# Varying a nanobody against an MqsR family toxin

Target, a type II toxin-antitoxin system MqsR family toxin from Pseudomonadota: MPVKRTPHHDLKAIQAKFADVDTLEITSKAARDAQKIGYSLEDIVDVVQALEPGDFIKSETAHNPPNHRLWHDTYNIPCDGLWLYLKFAGETLIDVVLTSFKEV

Starting nanobody: EVQLVESGGGLVQPGGSLRLSCAASGFEFPMYWFHWVRQAPGKGLEWIGRITYRGNTYYAPSLKSLVTISRDNSKNTLYLQMNSLRAEDTATYYCVRRGPGPSYAGMDHWGQGTTVTVSS

The two are predicted to dock like this:
Amino acid sequence: MPVKRTPHHDLKAIQAKFADVDTLEITSKAARDAQKIGYSLEDIVDVVQALEPGDFIKSETAHNPPNHRLWHDTYNIPCDGLWLYLKFAGETLIDVVLTSFKEV
Amino acid sequence: EVQLVESGGGLVQPGGSLRLSCAASGFEFPMYWFHWVRQAPGKGLEWIGRITYRGNTYYAPSLKSLVTISRDNSKNTLYLQMNSLRAEDTATYYCVRRGPGPSYAGMDHWGQGTTVTVSS
């Protein structure tokens, strides 16, 4: 069962961890993709802070290569007339990173 | 054409309350976040707060006990409730649509404003 209908990483804990630009952990690719659609690092933090449980889509383990400890939590949120796709990946809250920030 | 039209301004006594409305048209209102911003005569712009697509709000610390932003997506309408009004709340109040990009600090379309005068 590599997919589940509840977040693996607690959303409030993610929001506390990524509360500002200085604490945001994001991949270079996610940051570049966000910049392409006009989102600064501060904008990314604002969107992360605005996430609610109803924005959650799915949680699944890594598939390529398979890793049953590495969980991807996917969210979709409307902002600025766009549907935004956010993905948090990690084994635990300690190592979780925002790995996707793009238009759906 | 994107339009934001504020209403509900006027003369009010100190200690009074007032509810401003912002009627939106020409875009998918539920897909957007909004700001309220005000400008006192002869002063710079002051950010009041913002509201997300689902109604989550964040306010300027000095105003958060005095104002409430809300929205009704079925009516494409944004609201600003103001309580315990003081003379320093005299200003033109604007609803502002959030937009992407750094050009306008995420403020891409502005209403014409509605004027509130708090007179003792």

The site on the toxin combines a helical surface, bearing acidic Asp43 and nonpolar Val47 and Ala50, with strands and a turn running from Ile77 through Asp80 to Trp83. Acidic Glu52 and Asp55 lie alongside. All three of the nanobody's binding loops, CDR1, CDR2 and CDR3, reach this site.

Residues are numbered sequentially along each chain, without an antibody scheme. Every structure and binding outcome here is a computational prediction, not a measurement.

## Step 1: Position 31

Mutating the binder's methionine 31 to phenylalanine sends computed binding sharply down. Met31, in CDR1, nestles against the toxin's Pro78, Gly81, Leu82 and Trp83, with backbone-to-backbone hydrogen bonds to Asp80 and Gly81. The variant cannot be placed reliably, perhaps because a rigid ring fits poorly where a flexible chain lay.

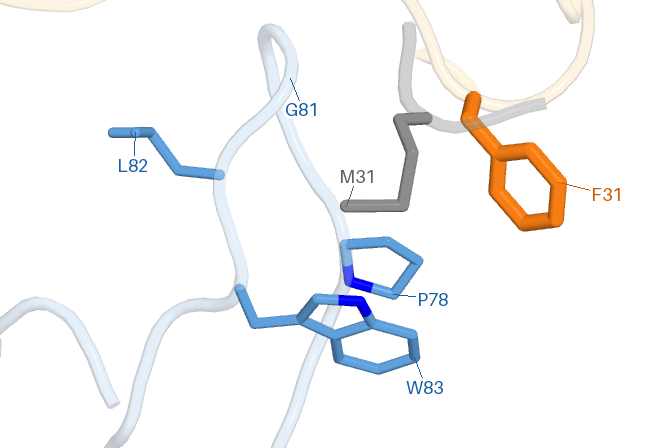
Methionine 31 to phenylalanine, with the old side chain gray, the new one orange, and target residues Pro78, Gly81, Leu82 and Trp83 blue. Only one of the repeated predictions is pictured each time, with dashes for its possible hydrogen bonds; the text counts only contacts that most of the models share.

## Step 2: Positions 56 and 100

With asparagine 56 to tyrosine and proline 100 to histidine, computed binding goes down. Beforehand, Asn56 in CDR2 only grazes the toxin's Glu52, while Pro100 in CDR3 rests against Asp80. The new complex is uncertain, and neither mutation can be blamed alone.

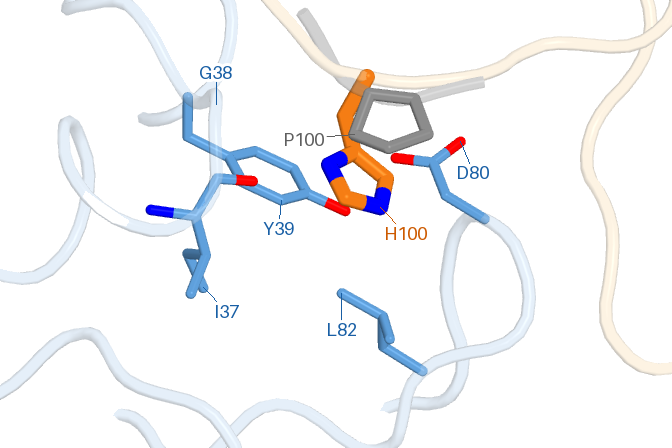
Proline 100 to histidine, near the target's Gly38, Tyr39 and Asp80.

## Step 3: Position 98

Changing arginine 98 to methionine brings computed binding down. Arg98, in CDR3, forms salt bridges with the toxin's Asp43 and Asp80, linking the helix and the turn. No dependable arrangement emerges for the variant, probably because methionine offers length without the positive charge.

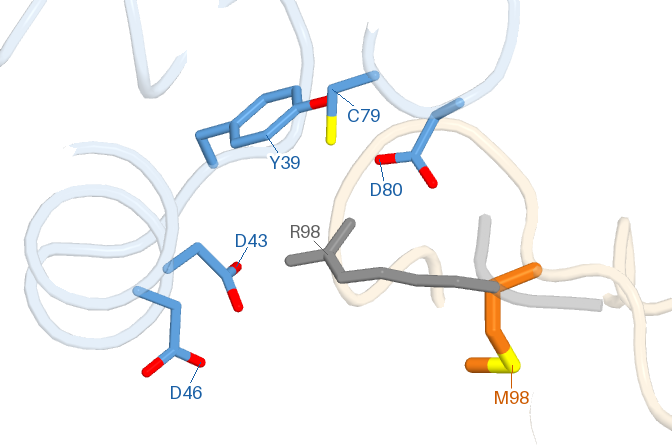
Arginine 98 to methionine, with the target's Asp43 and Asp80.

## Step 4: Positions 31 and 32

Methionine 31 to valine is paired with tyrosine 32 to leucine, and computed binding goes far down. The original residues cover the toxin's turn, with Tyr32 against Asp80 and Gly81. Shorter, branched replacements may cover it poorly, but the variant's placement is too doubtful to tell.

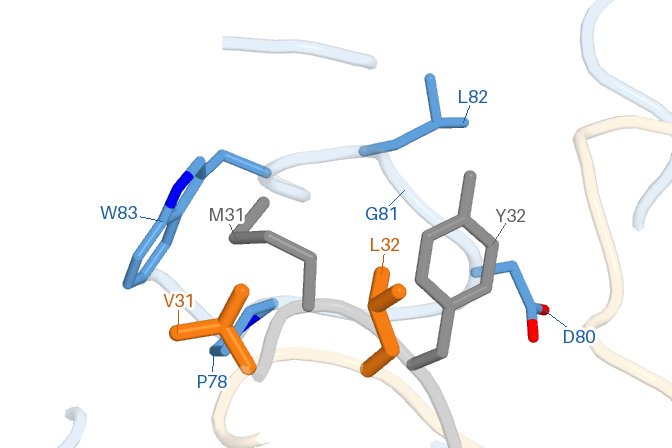
Methionine 31 to valine and tyrosine 32 to leucine, beside the target's Pro78, Asp80 and Gly81.

## Step 5: Position 31

On mutating methionine 31 to leucine, computed binding goes down, though less than with phenylalanine. Leucine is similarly sized and nonpolar, yet gives no trustworthy binding geometry. The toxin's surface around Pro78 and Trp83 seems to prefer methionine's slender, unbranched shape.

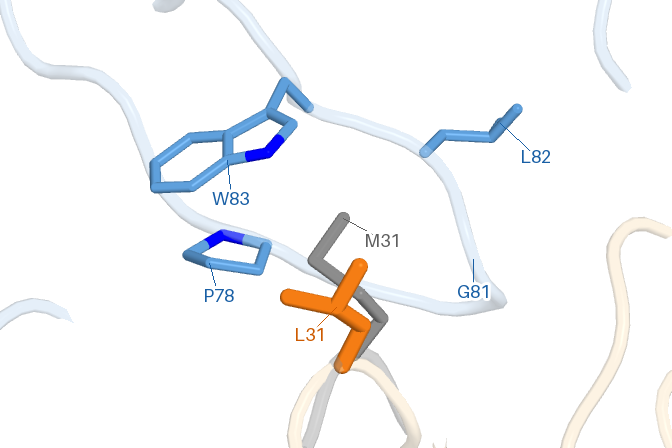
Methionine 31 to leucine, among the target's Pro78, Gly81, Leu82 and Trp83.

## Step 6: Position 100

Proline 100 to isoleucine takes computed binding up, making this variant the running best. Ile100 keeps the contact with the toxin's Asp80 and also reaches Leu82. The added nonpolar contact plausibly explains the gain, which comes despite the loss of a salt bridge between binder Arg54 and target Glu52.

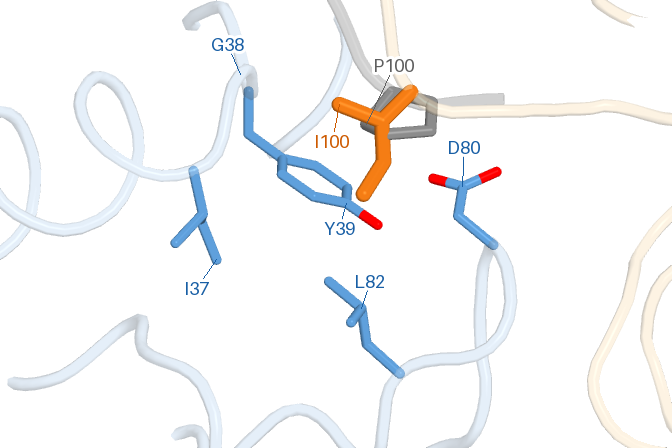
Proline 100 to isoleucine, near the target's Asp80 and Leu82.

## Step 7: Positions 99 and 100

Together, glycine 99 to tyrosine and isoleucine 100 to methionine drive computed binding steeply down. In the running best, the Gly99 backbone hydrogen-bonds to the toxin's Asp80, and Ile100 touches Asp80 and Leu82. The variant has no well-defined position. A ring at 99 may crowd the loop, although methionine could also contribute.

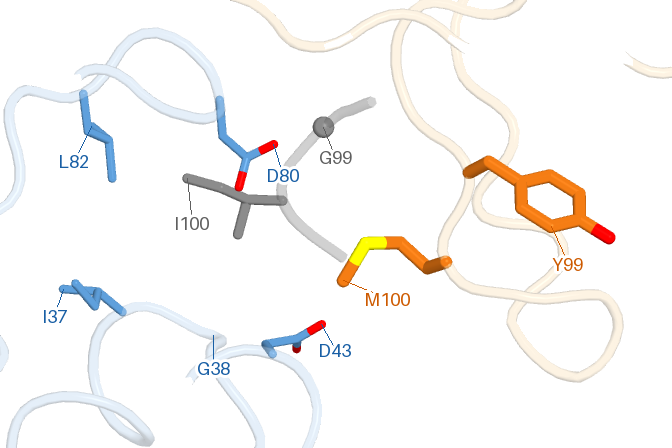
Glycine 99 to tyrosine and isoleucine 100 to methionine, overlaid on the earlier design's pose near the target's Asp43, Asp80 and Leu82.

## Step 8: Positions 32 and 33

After tyrosine 32 to asparagine and tryptophan 33 to methionine, computed binding goes far down. Tyr32 lies on the toxin's turn, while Trp33 covers Val47, Ala50 and Cys79 and hydrogen-bonds to the Pro78 backbone. Neither replacement holds a lasting contact, and the nanobody shifts.

Binder Thr52 gains a hydrogen bond to target Glu52, but binder Met31 loses its bond to Gly81 and its contact with Leu82. The aromatic pair appears to help set the nanobody's orientation.

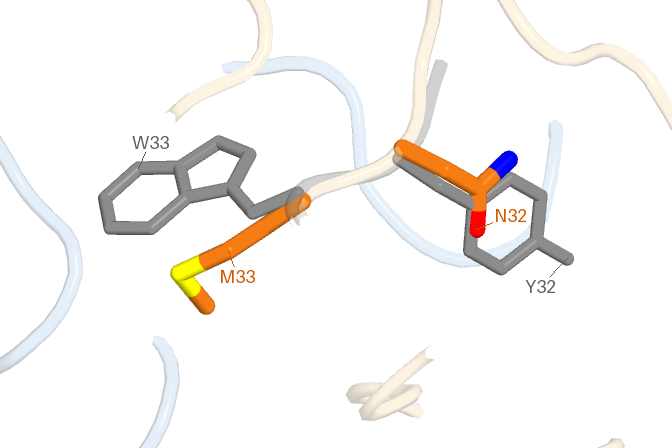
Tyrosine 32 to asparagine and tryptophan 33 to methionine, with the old binder overlaid on the new pose.

## Step 9: Positions 50 and 54

With arginine 50 to isoleucine and arginine 54 to asparagine, computed binding goes up, and both mutations join the running best. Binder position 50 has no consistent target contact before or after. Arg54 touches the toxin's Glu52 and Gly54 and forms a salt bridge with Asp55, whereas Asn54 merely brushes Glu52.

Elsewhere, binder Tyr58 gains a hydrogen bond to the target's Gln49 backbone, and Ile100 leaves Leu82. These contacts do not clearly explain the gain.

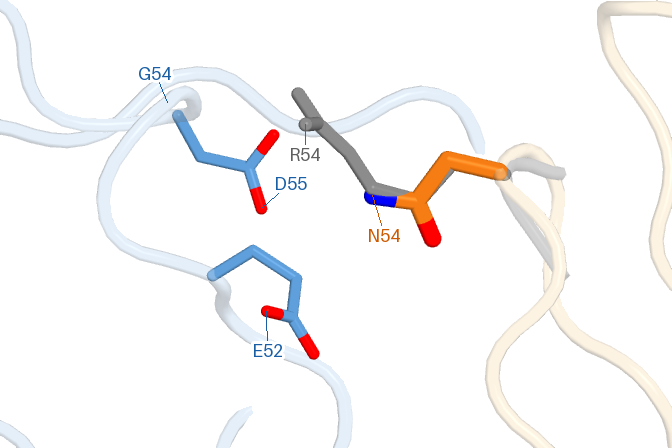
Arginine 54 to asparagine, beside the target's Glu52, Gly54 and Asp55.

## Step 10: Positions 31 and 56

Combining methionine 31 to glycine with asparagine 56 to serine sends computed binding sharply down and leaves the complex unresolved. Glycine removes the side chain that fits against the toxin's Pro78 and Trp83, a likely cost given steps 1 and 5. Serine may also be too short to keep the hydrogen bond Asn56 now makes to target Glu52.

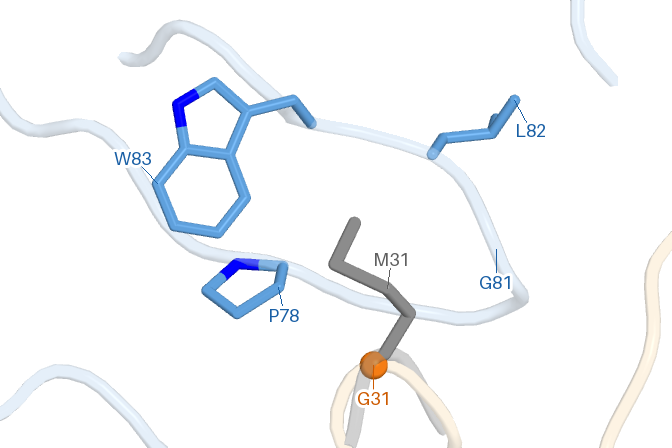
Methionine 31 to glycine, with the target's Pro78, Gly81, Leu82 and Trp83.

## Step 11: Positions 30 and 99

Proline 30 to isoleucine and glycine 99 to asparagine bring computed binding far down. Pro30 has no regular target contact, and Ile30 only skims the toxin's Pro78. Asn99 makes a marginal contact with target Asp80, where glycine made a backbone hydrogen bond. Proline and glycine both shape loops, so either replacement could be responsible.

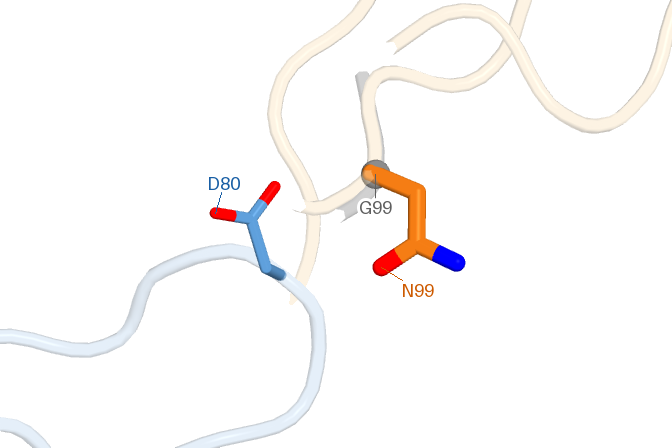
Glycine 99 to asparagine, next to the target's Asp80.

## Step 12: Position 32

Mutating tyrosine 32 to lysine takes computed binding steeply down. Lysine could in principle pair with the toxin's Asp80, yet no reliable complex is predicted. A flat ring lying over Asp80 and Gly81 apparently matters more here than a complementary charge.

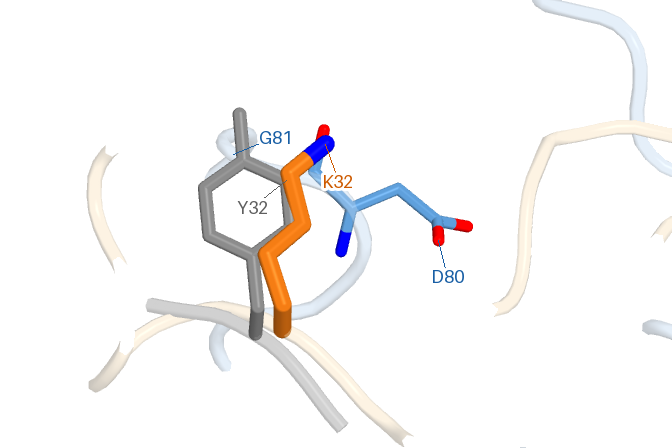
Tyrosine 32 to lysine, beside the target's Asp80 and Gly81.

## Step 13: Positions 56 and 99

When asparagine 56 to serine accompanies glycine 99 to asparagine, computed binding goes far down. The original residues hydrogen-bond to the toxin's Glu52 and Asp80, respectively, and the variant's placement is uncertain. Every variant replacing Gly99 fares badly, suggesting little room there, although each carries a second mutation.

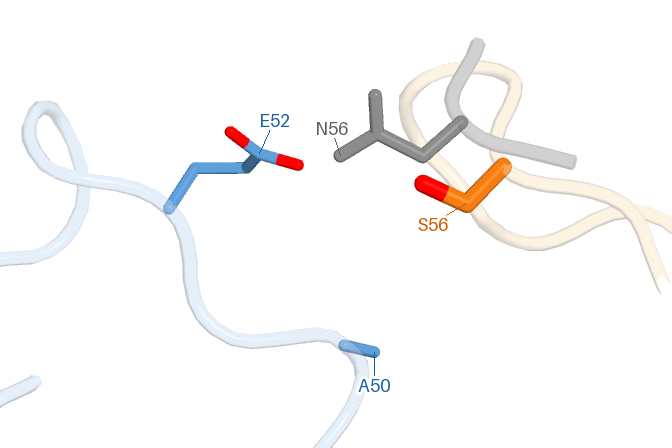
Asparagine 56 to serine, near the target's Ala50 and Glu52.

## Step 14: Positions 56 and 58

Asparagine 56 to lysine with tyrosine 58 to histidine leaves computed binding about level, so the running best stands. Lys56 trades the toxin's Glu52 for hydrogen bonds to the Gln49 and Leu51 backbones and contact with Ala50. His58 lacks tyrosine's bond to Gln49, and binder Gly99 loses its bond to Asp80. Gains and losses may cancel.

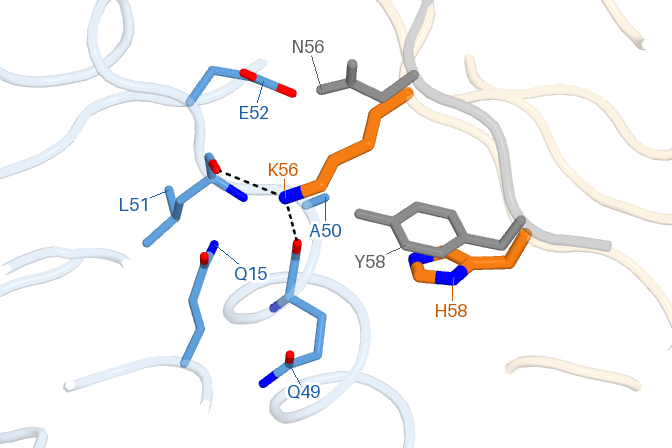
Asparagine 56 to lysine and tyrosine 58 to histidine, with the target's Gln49, Ala50, Leu51 and Glu52.

## Step 15: Position 98

Changing arginine 98 to phenylalanine pushes computed binding sharply down. The ring still touches the toxin's Cys79, but the salt bridges to Asp43 and Asp80 vanish, and binder Asp108 now sits near the like-charged Asp80. As in step 3, this acidic patch seems to need a positive partner.

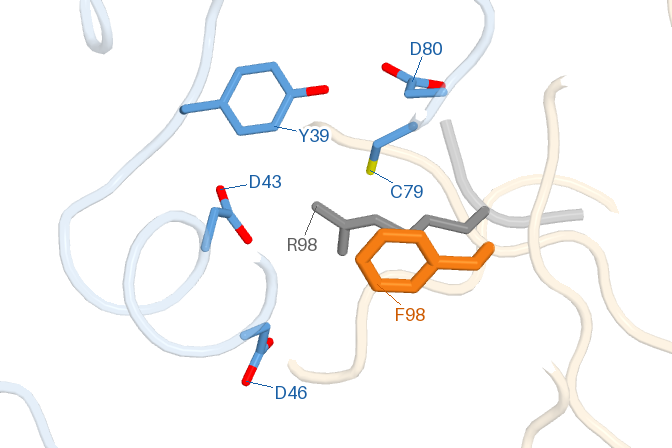
Arginine 98 to phenylalanine, among the target's Asp43, Cys79 and Asp80.

## Step 16: Positions 32 and 58

With tyrosine 32 to phenylalanine and tyrosine 58 to tryptophan, computed binding goes up, and both mutations are kept. Phe32 preserves the contacts with the toxin's Asp80 and Gly81, so the hydroxyl appears dispensable. Trp58 exchanges a hydrogen bond to the target's Gln49 backbone for packing against Gln49 and Ala50. Its broader ring may help, but the mutations are not tested separately.

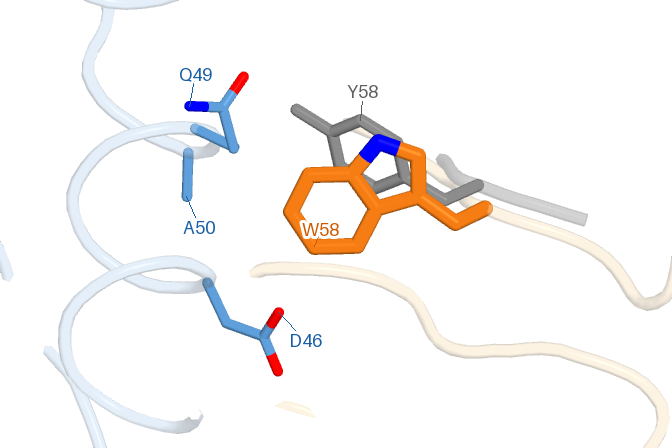
Tyrosine 58 to tryptophan, beside the target's Asp46, Gln49 and Ala50.

## The resulting design

The best design overall comes from step 16: EVQLVESGGGLVQPGGSLRLSCAASGFEFPMFWFHWVRQAPGKGLEWIGIITYNGNTWYAPSLKSLVTISRDNSKNTLYLQMNSLRAEDTATYYCVRRGIGPSYAGMDHWGQGTTVTVSS

It differs from the start by Phe32, Ile50, Asn54, Trp58 and Ile100. Its computed binding is far higher, and its interface is predicted with confidence.

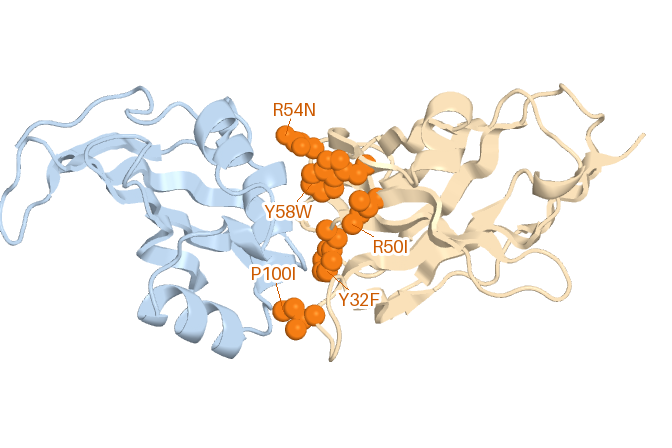
The final complex, with the target pale blue, the binder pale orange, and side chains that differ from the start as orange spheres.

## What this target wants from a binder

The predictions favor a close fit around the toxin's Asp80 turn. In CDR1, that means flexible methionine at 31, an aromatic ring at 32, and probably tryptophan at 33, reaching toward the helix. In CDR3, they favor positive arginine at 98 between target Asp43 and Asp80, nonpolar isoleucine at 100 and, judging from paired mutations, glycine at 99. Binder Tyr104 and Ala105 also hydrogen-bond to the helix, at Asp46 and Asp43 respectively, but are never varied.

CDR2 appears more tolerant. In the best model, Tyr53 hydrogen-bonds to target Asp55, Asn54 and Asn56 offer polar partners to Glu52, and Trp58 covers Gln49 and Ala50.

The predictions argue against reshaping the side chain at 31, removing the rings at 32 and 33, neutralizing 98 or enlarging 99. Although the site is acidic, positive charge is not favored everywhere: it seems to matter at 98, to be optional at 54, and to be no substitute for the ring at 32.